Editing a minibinder against a VOC domain-containing protein

The target was a VOC domain-containing protein from Actinomycetes.

Target sequence: MDELFAGIAVADFPRALEWYRRLFGRDPDVVAHDREVLWQVSGTGWVFVVEDAVRAGRGLVAVSVPDLDGLLRDLAARSIRSGPVTREGEDARKAVVPDPEGNSIAFIEVAGA

Starting binder: QEFSLLFALEYDDGSSLYYRTKEITDESIEKLKKEFEKHGKEFYVDEKEGRIDIYDKNGNLLSTFLYRKS

Here is the predicted structure of the unmutated complex.
């Protein structure tokens, strides 16, 4: 079974680590080294956060979720604000969450869940 | 809540391109490249570093997607 790893580059790794702990609501599943951690976000999907000041703040990772409103409520409870909920075509709703450095995490709810 | 990872790429008209895949292959990357080029973006792949950079026509870096093949 193949896996997909998507990366987010940050300049201030300690601050980013704390923020992404709140975003995902748990500690990293893997600590690769002192400047890189990973969360498994599906059976085959991983997001990693890595210190790379040259690339910091230009990332976009999208994650589908079955209940966008519930996710956003949970994020607000953990002091994370999202952008507005928008529609994407007929079938999907999206909210984009900026991290402290300008990377974007898009959460997408596709109808039929 | 269930999470699934999408291969998401930046857009120039306010829309997003989302490509769901269980793996990154030469074929899936080429398909993404063609889709982005249809929207006037330049799609550069650095396979050694596992990086896809998206540029506008003027050479400005719009976004970066970091990936690793399993």
């Amino acid at each position: 079974m193949d896996e997909l790893f998507a990366g987010i580059a940050v300049a201030d790794f300690p601050r980013a680590l704390e923020w992404y702990r709140r975003l995902f609501g748990r500690d990293p599943d893997v600590v690769a080294h002192d400047r890189e951690v990973l969360w498994q976000v599906s059976g085959t999907g991983w997001v990693f956060v890595v210190e790379d000041a040259v690339r910091a703040g230009r990332g976009l990772v999208a994650v589908s979720v079955p209940d966008l409103d519930g996710l956003l409520r949970d994020l607000a409870a953990r002091s994370i604000r999202s952008g507005p909920v928008t529609r994407e075509g007929e079938d999907a709703r999206k909210a984009v969450v900026p991290d402290p450095e300008g990377n974007s995490i898009a959460f997408i709810e596709v109808a039929g869940a | 809540q269930e999470f699934s990872l999408l291969f998401a790429l930046e857009y120039d008209d306010g829309s997003s391109l989302y490509y769901r895949t269980k793996e990154i292959t030469d074929e899936s990357i080429e398909k993404l490249k063609k889709e982005f080029e249809k929207h006037g973006k330049e799609f550069y792949v650095d396979e050694k570093e596992g990086r896809i950079d998206i540029y506008d026509k003027n050479g400005n870096l719009l976004s970066t997607f970091l990936y690793r093949k399993s």

All structures and outcomes here were computed, and none was measured.

The binder with E2K/F65T was predicted to match the running best, the starting design. Loop residue Glu2 had rested against target Pro66, and strand residue Phe65 against target Ala6. Both replacements only grazed the target as the binder shifted. Binder Phe3 found target Leu4 and Gly45 while losing other nonpolar partners, perhaps an even trade. Neither edit was kept.

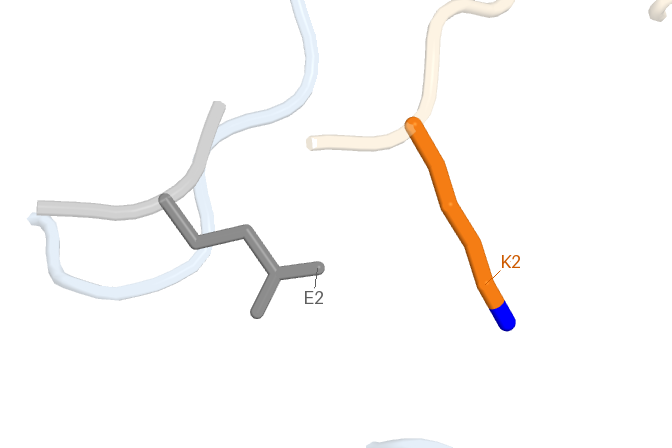
E2K with the old binder overlaid on the new pose, in the close-up colours of gray for old side chains, orange for new and blue for target residues, none of which is near enough to appear here. Only one of the repeated predictions is pictured each time, with dashes for its possible hydrogen bonds; some don't hold up in repeat predictions, and the text doesn't count them.

In the L9F/R51K variant, predicted recognition of the target was poorer, and no reliable binding mode emerged. Binder Leu9 had only brushed target Leu60. Binder Arg51 had sat beside target Arg55, a pairing of like charges that lysine would not relieve. The responsible edit was unclear.

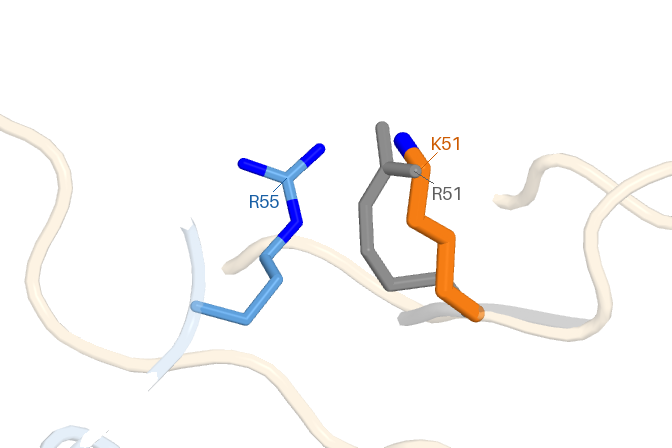
R51K beside target Arg55.

Bottom line on F3Y/S70P: poorer predicted binding, with the binder's placement uncertain. Loop residue Phe3 had lain among target Val41, Val63, Val65, Leu71 and Phe107, greasy surroundings for a tyrosine hydroxyl. Terminal Ser70 had hydrogen-bonded to the backbone of target Glu3, and proline has no donor to offer. Either edit could have hurt.

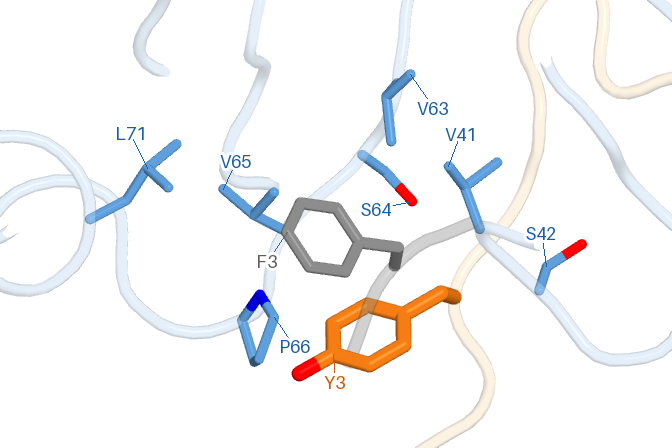
F3Y with target Val41, Val63, Val65 and Leu71 among its neighbors.

The computed affinity of the E10D/R68Y variant, set against the running best, came out about even. Binder position 10 skimmed target Leu60 either way. On the binder's last strand, Tyr68 kept Arg68's contact with target Phe5 but lost Phe48 and the salt bridge to Glu36, and its backbone bond moved from target Phe5 to Glu3. That salt bridge seemed dispensable. The edits were not retained.

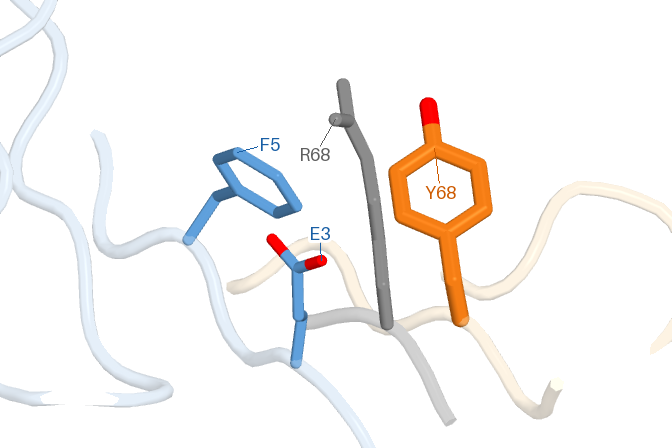
R68Y with target Glu3 and Phe5, the old binder overlaid on the new pose.

The binder with L6Y was predicted to perform about as well as the running best. Like leucine, tyrosine at this loop position bonded backbone to backbone with target Ala62 and lay against Ala62 and Ser64, though it lost Ile108. The site apparently had room for a ring but did not reward one, and Leu6 stayed.

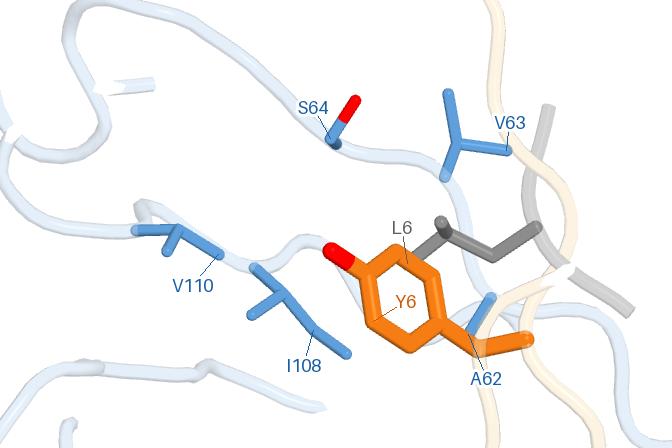
L6Y near target Ala62, Ser64 and Ile108.

In the L5F/L6T/Y67M variant, modelled recognition was poorer, without a dependable docked structure. Binder Leu5 had fitted against target Leu4, Ala6 and Gly45, where phenylalanine may have been too bulky. Threonine would offer less nonpolar surface than Leu6, while binder Tyr67 had made only glancing contact with target Phe5 and Phe48. The effects could not be separated.

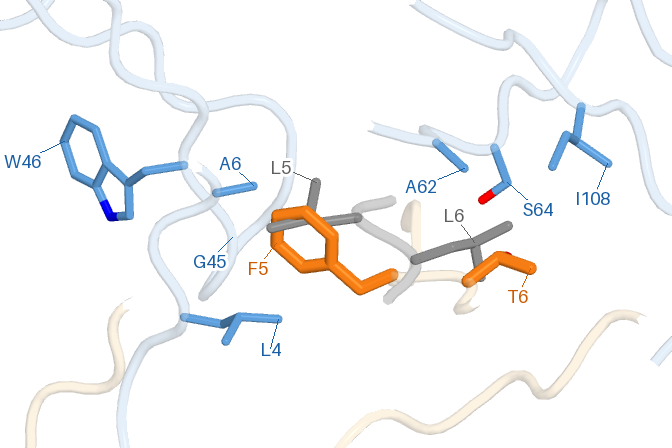
L5F/L6T with target Leu4, Ala6, Gly45, Ala62 and Ile108.

Bottom line on S16T: greatly improved predicted binding, making this the running best. On the binder's second strand, Ser16 had hydrogen-bonded to target Glu88 and Lys94, whereas Thr16 hardly reached them. Elsewhere, binder Leu6 gained target Val63, Phe7 gained Leu4, and Ile24 formed a backbone hydrogen bond to Asp2. The local contacts did not explain the gain, though threonine's preference for strands may have steadied the binder's sheet.

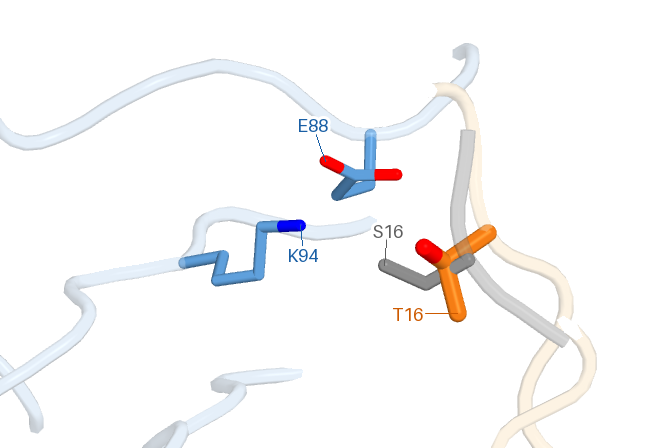
S16T beside target Glu88 and Lys94.

The predicted affinity of the F65L variant came out far behind the running best. Binder Phe65 by now covered target Leu4 and Ala6, but leucine only brushed Gly7 and Leu60, and the binder moved. The ring probably helped seat this version of the binder. Threonine had been tolerated here alongside E2K, so the need for a ring may have depended on the surrounding sequence.

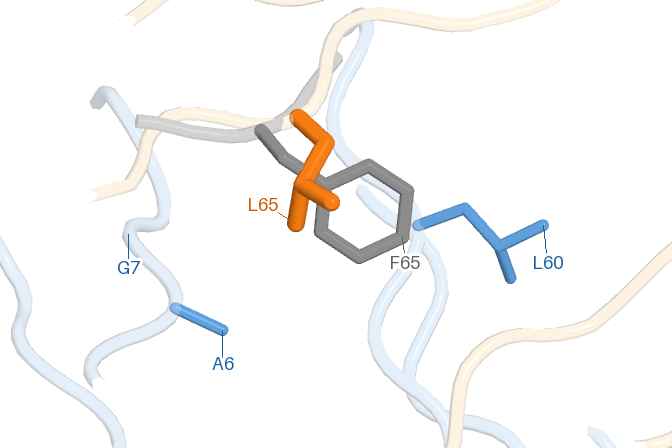
F65L with target Ala6, Gly7 and Leu60, the old binder overlaid on the new pose.

The binder with F3V/L5D/Y18V was predicted to underperform the running best badly and could not be placed with confidence. Binder Phe3 had contacted target Val41, Val63 and Val65, and Leu5 had occupied the nonpolar patch around target Leu4 and Ala6. Strand residue Tyr18 had covered target Ala62 and Ile108 while hydrogen-bonding to Lys94. Shrinking the rings and putting a charge into that patch were all plausible costs.

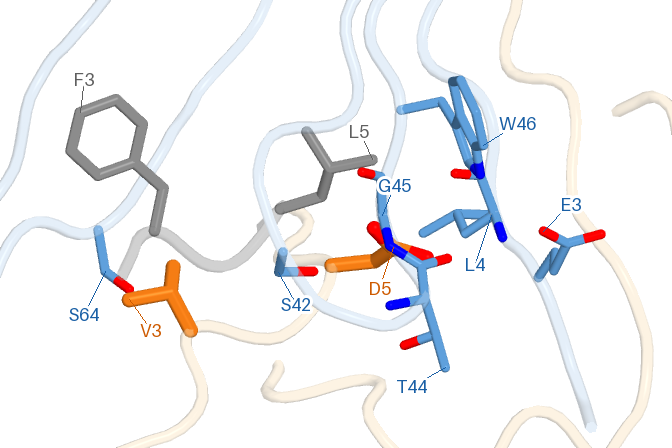
F3V/L5D overlaid on the earlier pose, with target Leu4, Gly45, Trp46 and Ser64.

In the L5A/L6E variant, predicted recognition was much poorer. The binder shifted, with Ala5 scarcely reaching target Leu4 and Gly45. Glu6 lost leucine's backbone bond to target Ala62 and its close fit against Val63, Ser64 and Ile108. A stub and a carboxylate were presumably poor substitutes for leucines on this largely nonpolar surface.

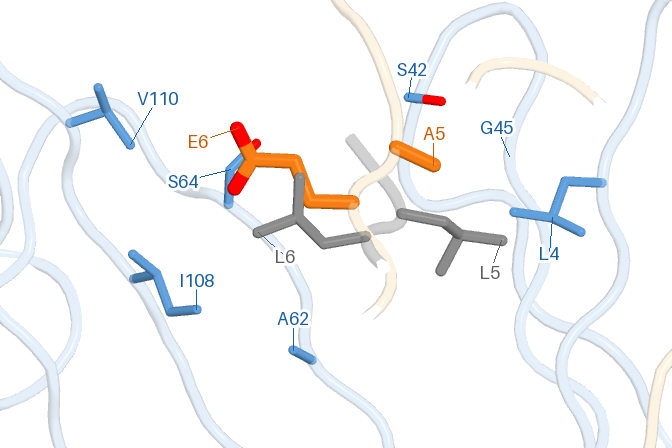
L5A/L6E with target Leu4, Gly45, Ala62, Ser64 and Ile108.

Bottom line on E2S/T21L/L66K: much better predicted binding, and all three edits were carried forward. Binder position 2 remained at the fringe, and position 21 made no consistent target contact. Strand residue Lys66 preserved leucine's backbone bond to target Phe5 and its contacts with Phe5 and Phe48, as lysine's long hydrocarbon stem can. Binder Phe3 gained target Pro66 but lost a backbone bond to Val41, and Ser4 added a hydrogen bond to target Ser64. These small rearrangements did not clearly account for so large a gain.

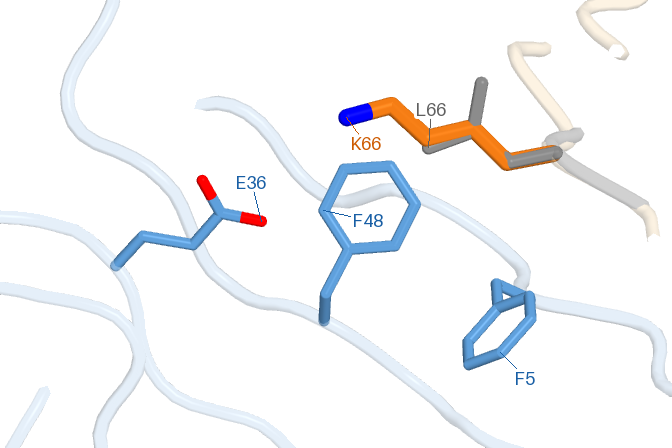
L66K with target Phe5, Glu36 and Phe48.

The modelled affinity of the Y18L variant came out far behind the running best. Binder Tyr18 had spanned target Ala62, Glu88, Lys94 and Ile108 and hydrogen-bonded to Lys94. Leucine retained only Ile108, and a new bond from binder Thr16 to Lys94 did not compensate. This mixed polar and nonpolar site seemed to suit a long ring with a polar tip.

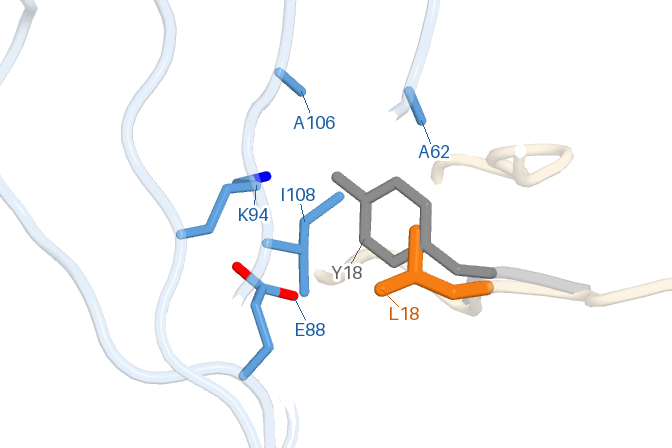
Y18L with target Ala62, Glu88, Lys94 and Ile108.

The binder with Q1S/L5I was predicted to outbind the running best and replaced it. Binder Gln1 had leaned on target Pro66, whereas Ser1 hydrogen-bonded to the target's terminal Ala113. Ile5 kept target Leu4, Ala6, Val41 and Gly45, exchanging Phe5 for Trp46, so it preserved the nonpolar fit with a different shape. Binder Lys66 also formed a salt bridge to target Glu36. Neither edit could be credited alone.

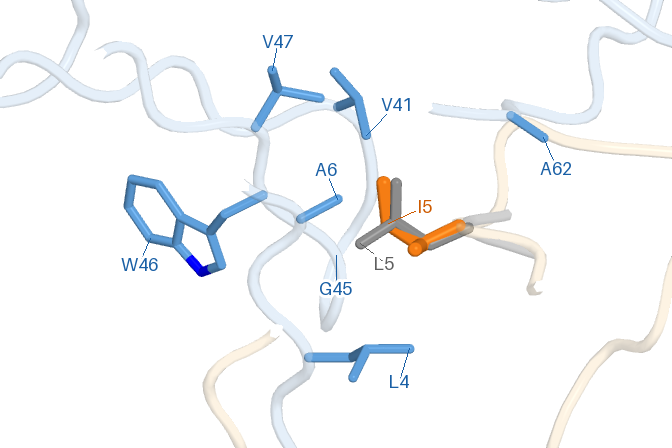
L5I with target Leu4, Ala6, Val41, Gly45 and Trp46.

In the K69L variant, computed recognition was far poorer. Near the binder's tail, Lys69 had hovered by target Met1 and Asp2, while leucine settled against Phe5. At the binder's other end, Ser1 lost a backbone bond to target Ala113, Ser2 lost its bond to Ser64, and Ile5 left Trp46. The new hydrophobic contact may have come at the expense of the wider fit.

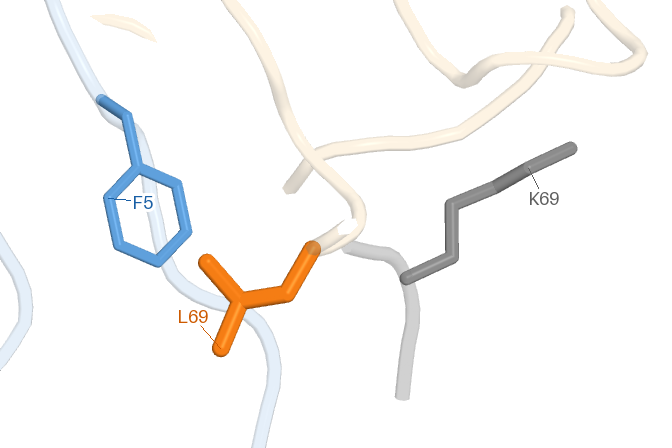
K69L with target Phe5, the old binder overlaid on the new pose.

Bottom line on L6H/T16S/D53F: much poorer predicted binding, with no trustworthy complex. Histidine put a polar ring where binder Leu6 had met target Ala62, Val63 and Ile108. T16S reversed an earlier gain, and D53F removed the charge behind a salt bridge from the binder's fourth strand to target Arg55. Each could have contributed.

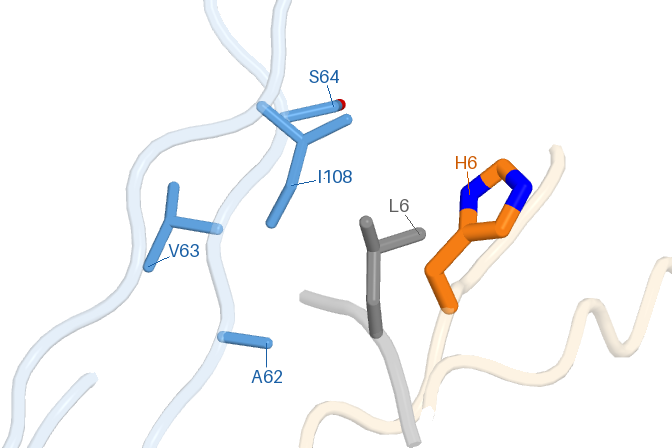
L6H overlaid on the earlier pose, with target Ala62, Val63, Ser64 and Ile108.

The predicted affinity of the F3H/F65Q variant came out far behind the running best, and its position on the target was unresolved. Binder Phe3 had lain on target Val65 and Pro66, and Phe65 on target Leu4 and Ala6. Making both more polar probably weakened these hydrophobic contacts.

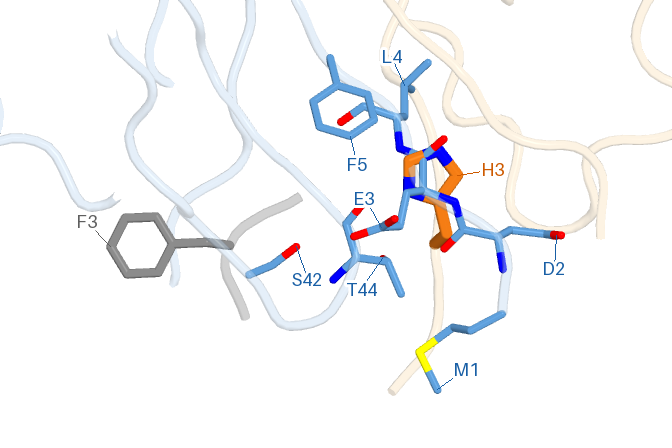
F3H overlaid on the earlier pose, near target Glu3, Leu4, Phe5 and Ser42.

The binder with L17K/S63Q was predicted to outbind the running best, and both edits were kept. Binder position 17 had no lasting target contact before or after. On the last strand, Ser63 had hydrogen-bonded to the backbone of target Leu60, while the longer Gln63 lay against that residue. Binder Tyr55 gained a hydrogen bond to target Arg55, and Ile5 lost target Trp46. The new contacts may have helped, but an indirect effect of Lys17 was also possible.

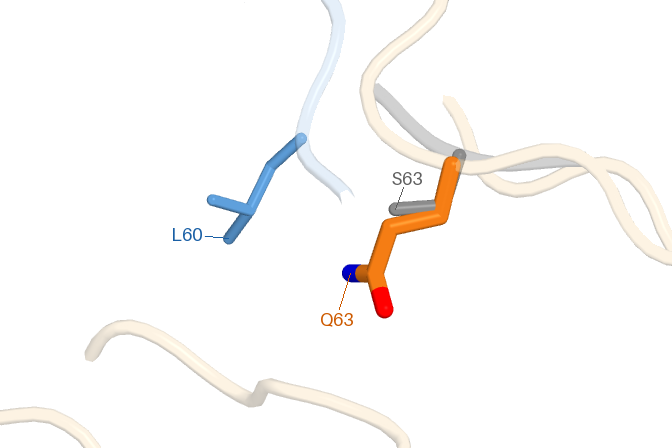
S63Q beside target Leu60.

In the Y18F/F65K variant, predicted recognition was much poorer, and no convincing binding mode was found. Phe18 lacked the hydroxyl for hydrogen bonding to target Lys94, and Lys65 brought a charge to target Leu4 and Ala6. With both changed, the value of the hydroxyl alone stayed unknown.

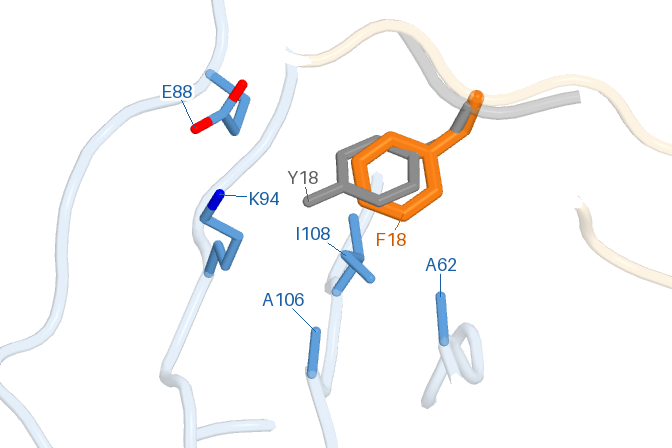
Y18F overlaid on the earlier pose, with target Ala62, Glu88, Lys94 and Ile108.

The best design overall carried Q1S/E2S/L5I/S16T/L17K/T21L/S63Q/L66K. Its predicted binding was far better than that of the start, and its interface was modelled with confidence.

Final binder: SSFSILFALEYDDGSTKYYRLKEITDESIEKLKKEFEKHGKEFYVDEKEGRIDIYDKNGNLLQTFKYRKS

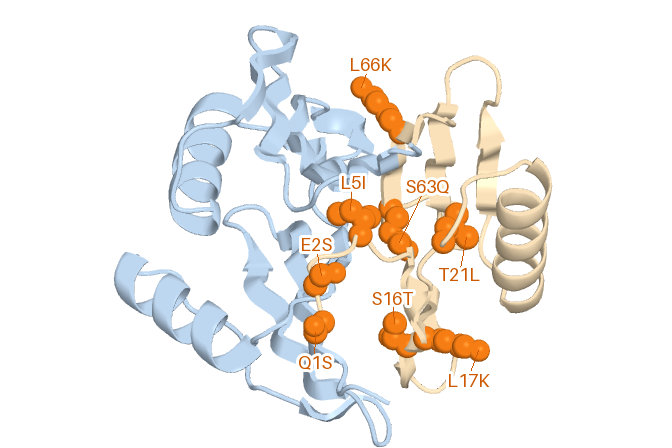
The final complex, with the target pale blue, the binder pale orange and side chains that differ from the start as orange spheres.

The predictions favored a binder that paired its backbone with the target's strands: binder residues 4 and 6 with target Ser64 and Ala62, and residues 64, 66 and 68 with target Gly7, Phe5 and Glu3. Nonpolar side chains filled in around these bonds, with binder Phe3 on target Val65 and Pro66, Ile5 and Phe65 on Leu4 and Ala6, and Leu6 on Ala62 and Ile108, where tyrosine was also tolerated. Single edits supported keeping Tyr18, Phe65 and Lys69 and choosing threonine over serine at binder position 16.

At the edges, the favored design matched the target's charges, with binder Lys66 facing Glu36 and Asp53 facing Arg55, although neither pairing was tested alone. The predictions argued against leucine at binder positions 18, 65 and 69 and, less directly because the edits came in groups, against shrinking or adding polarity at positions 3, 5 and 6.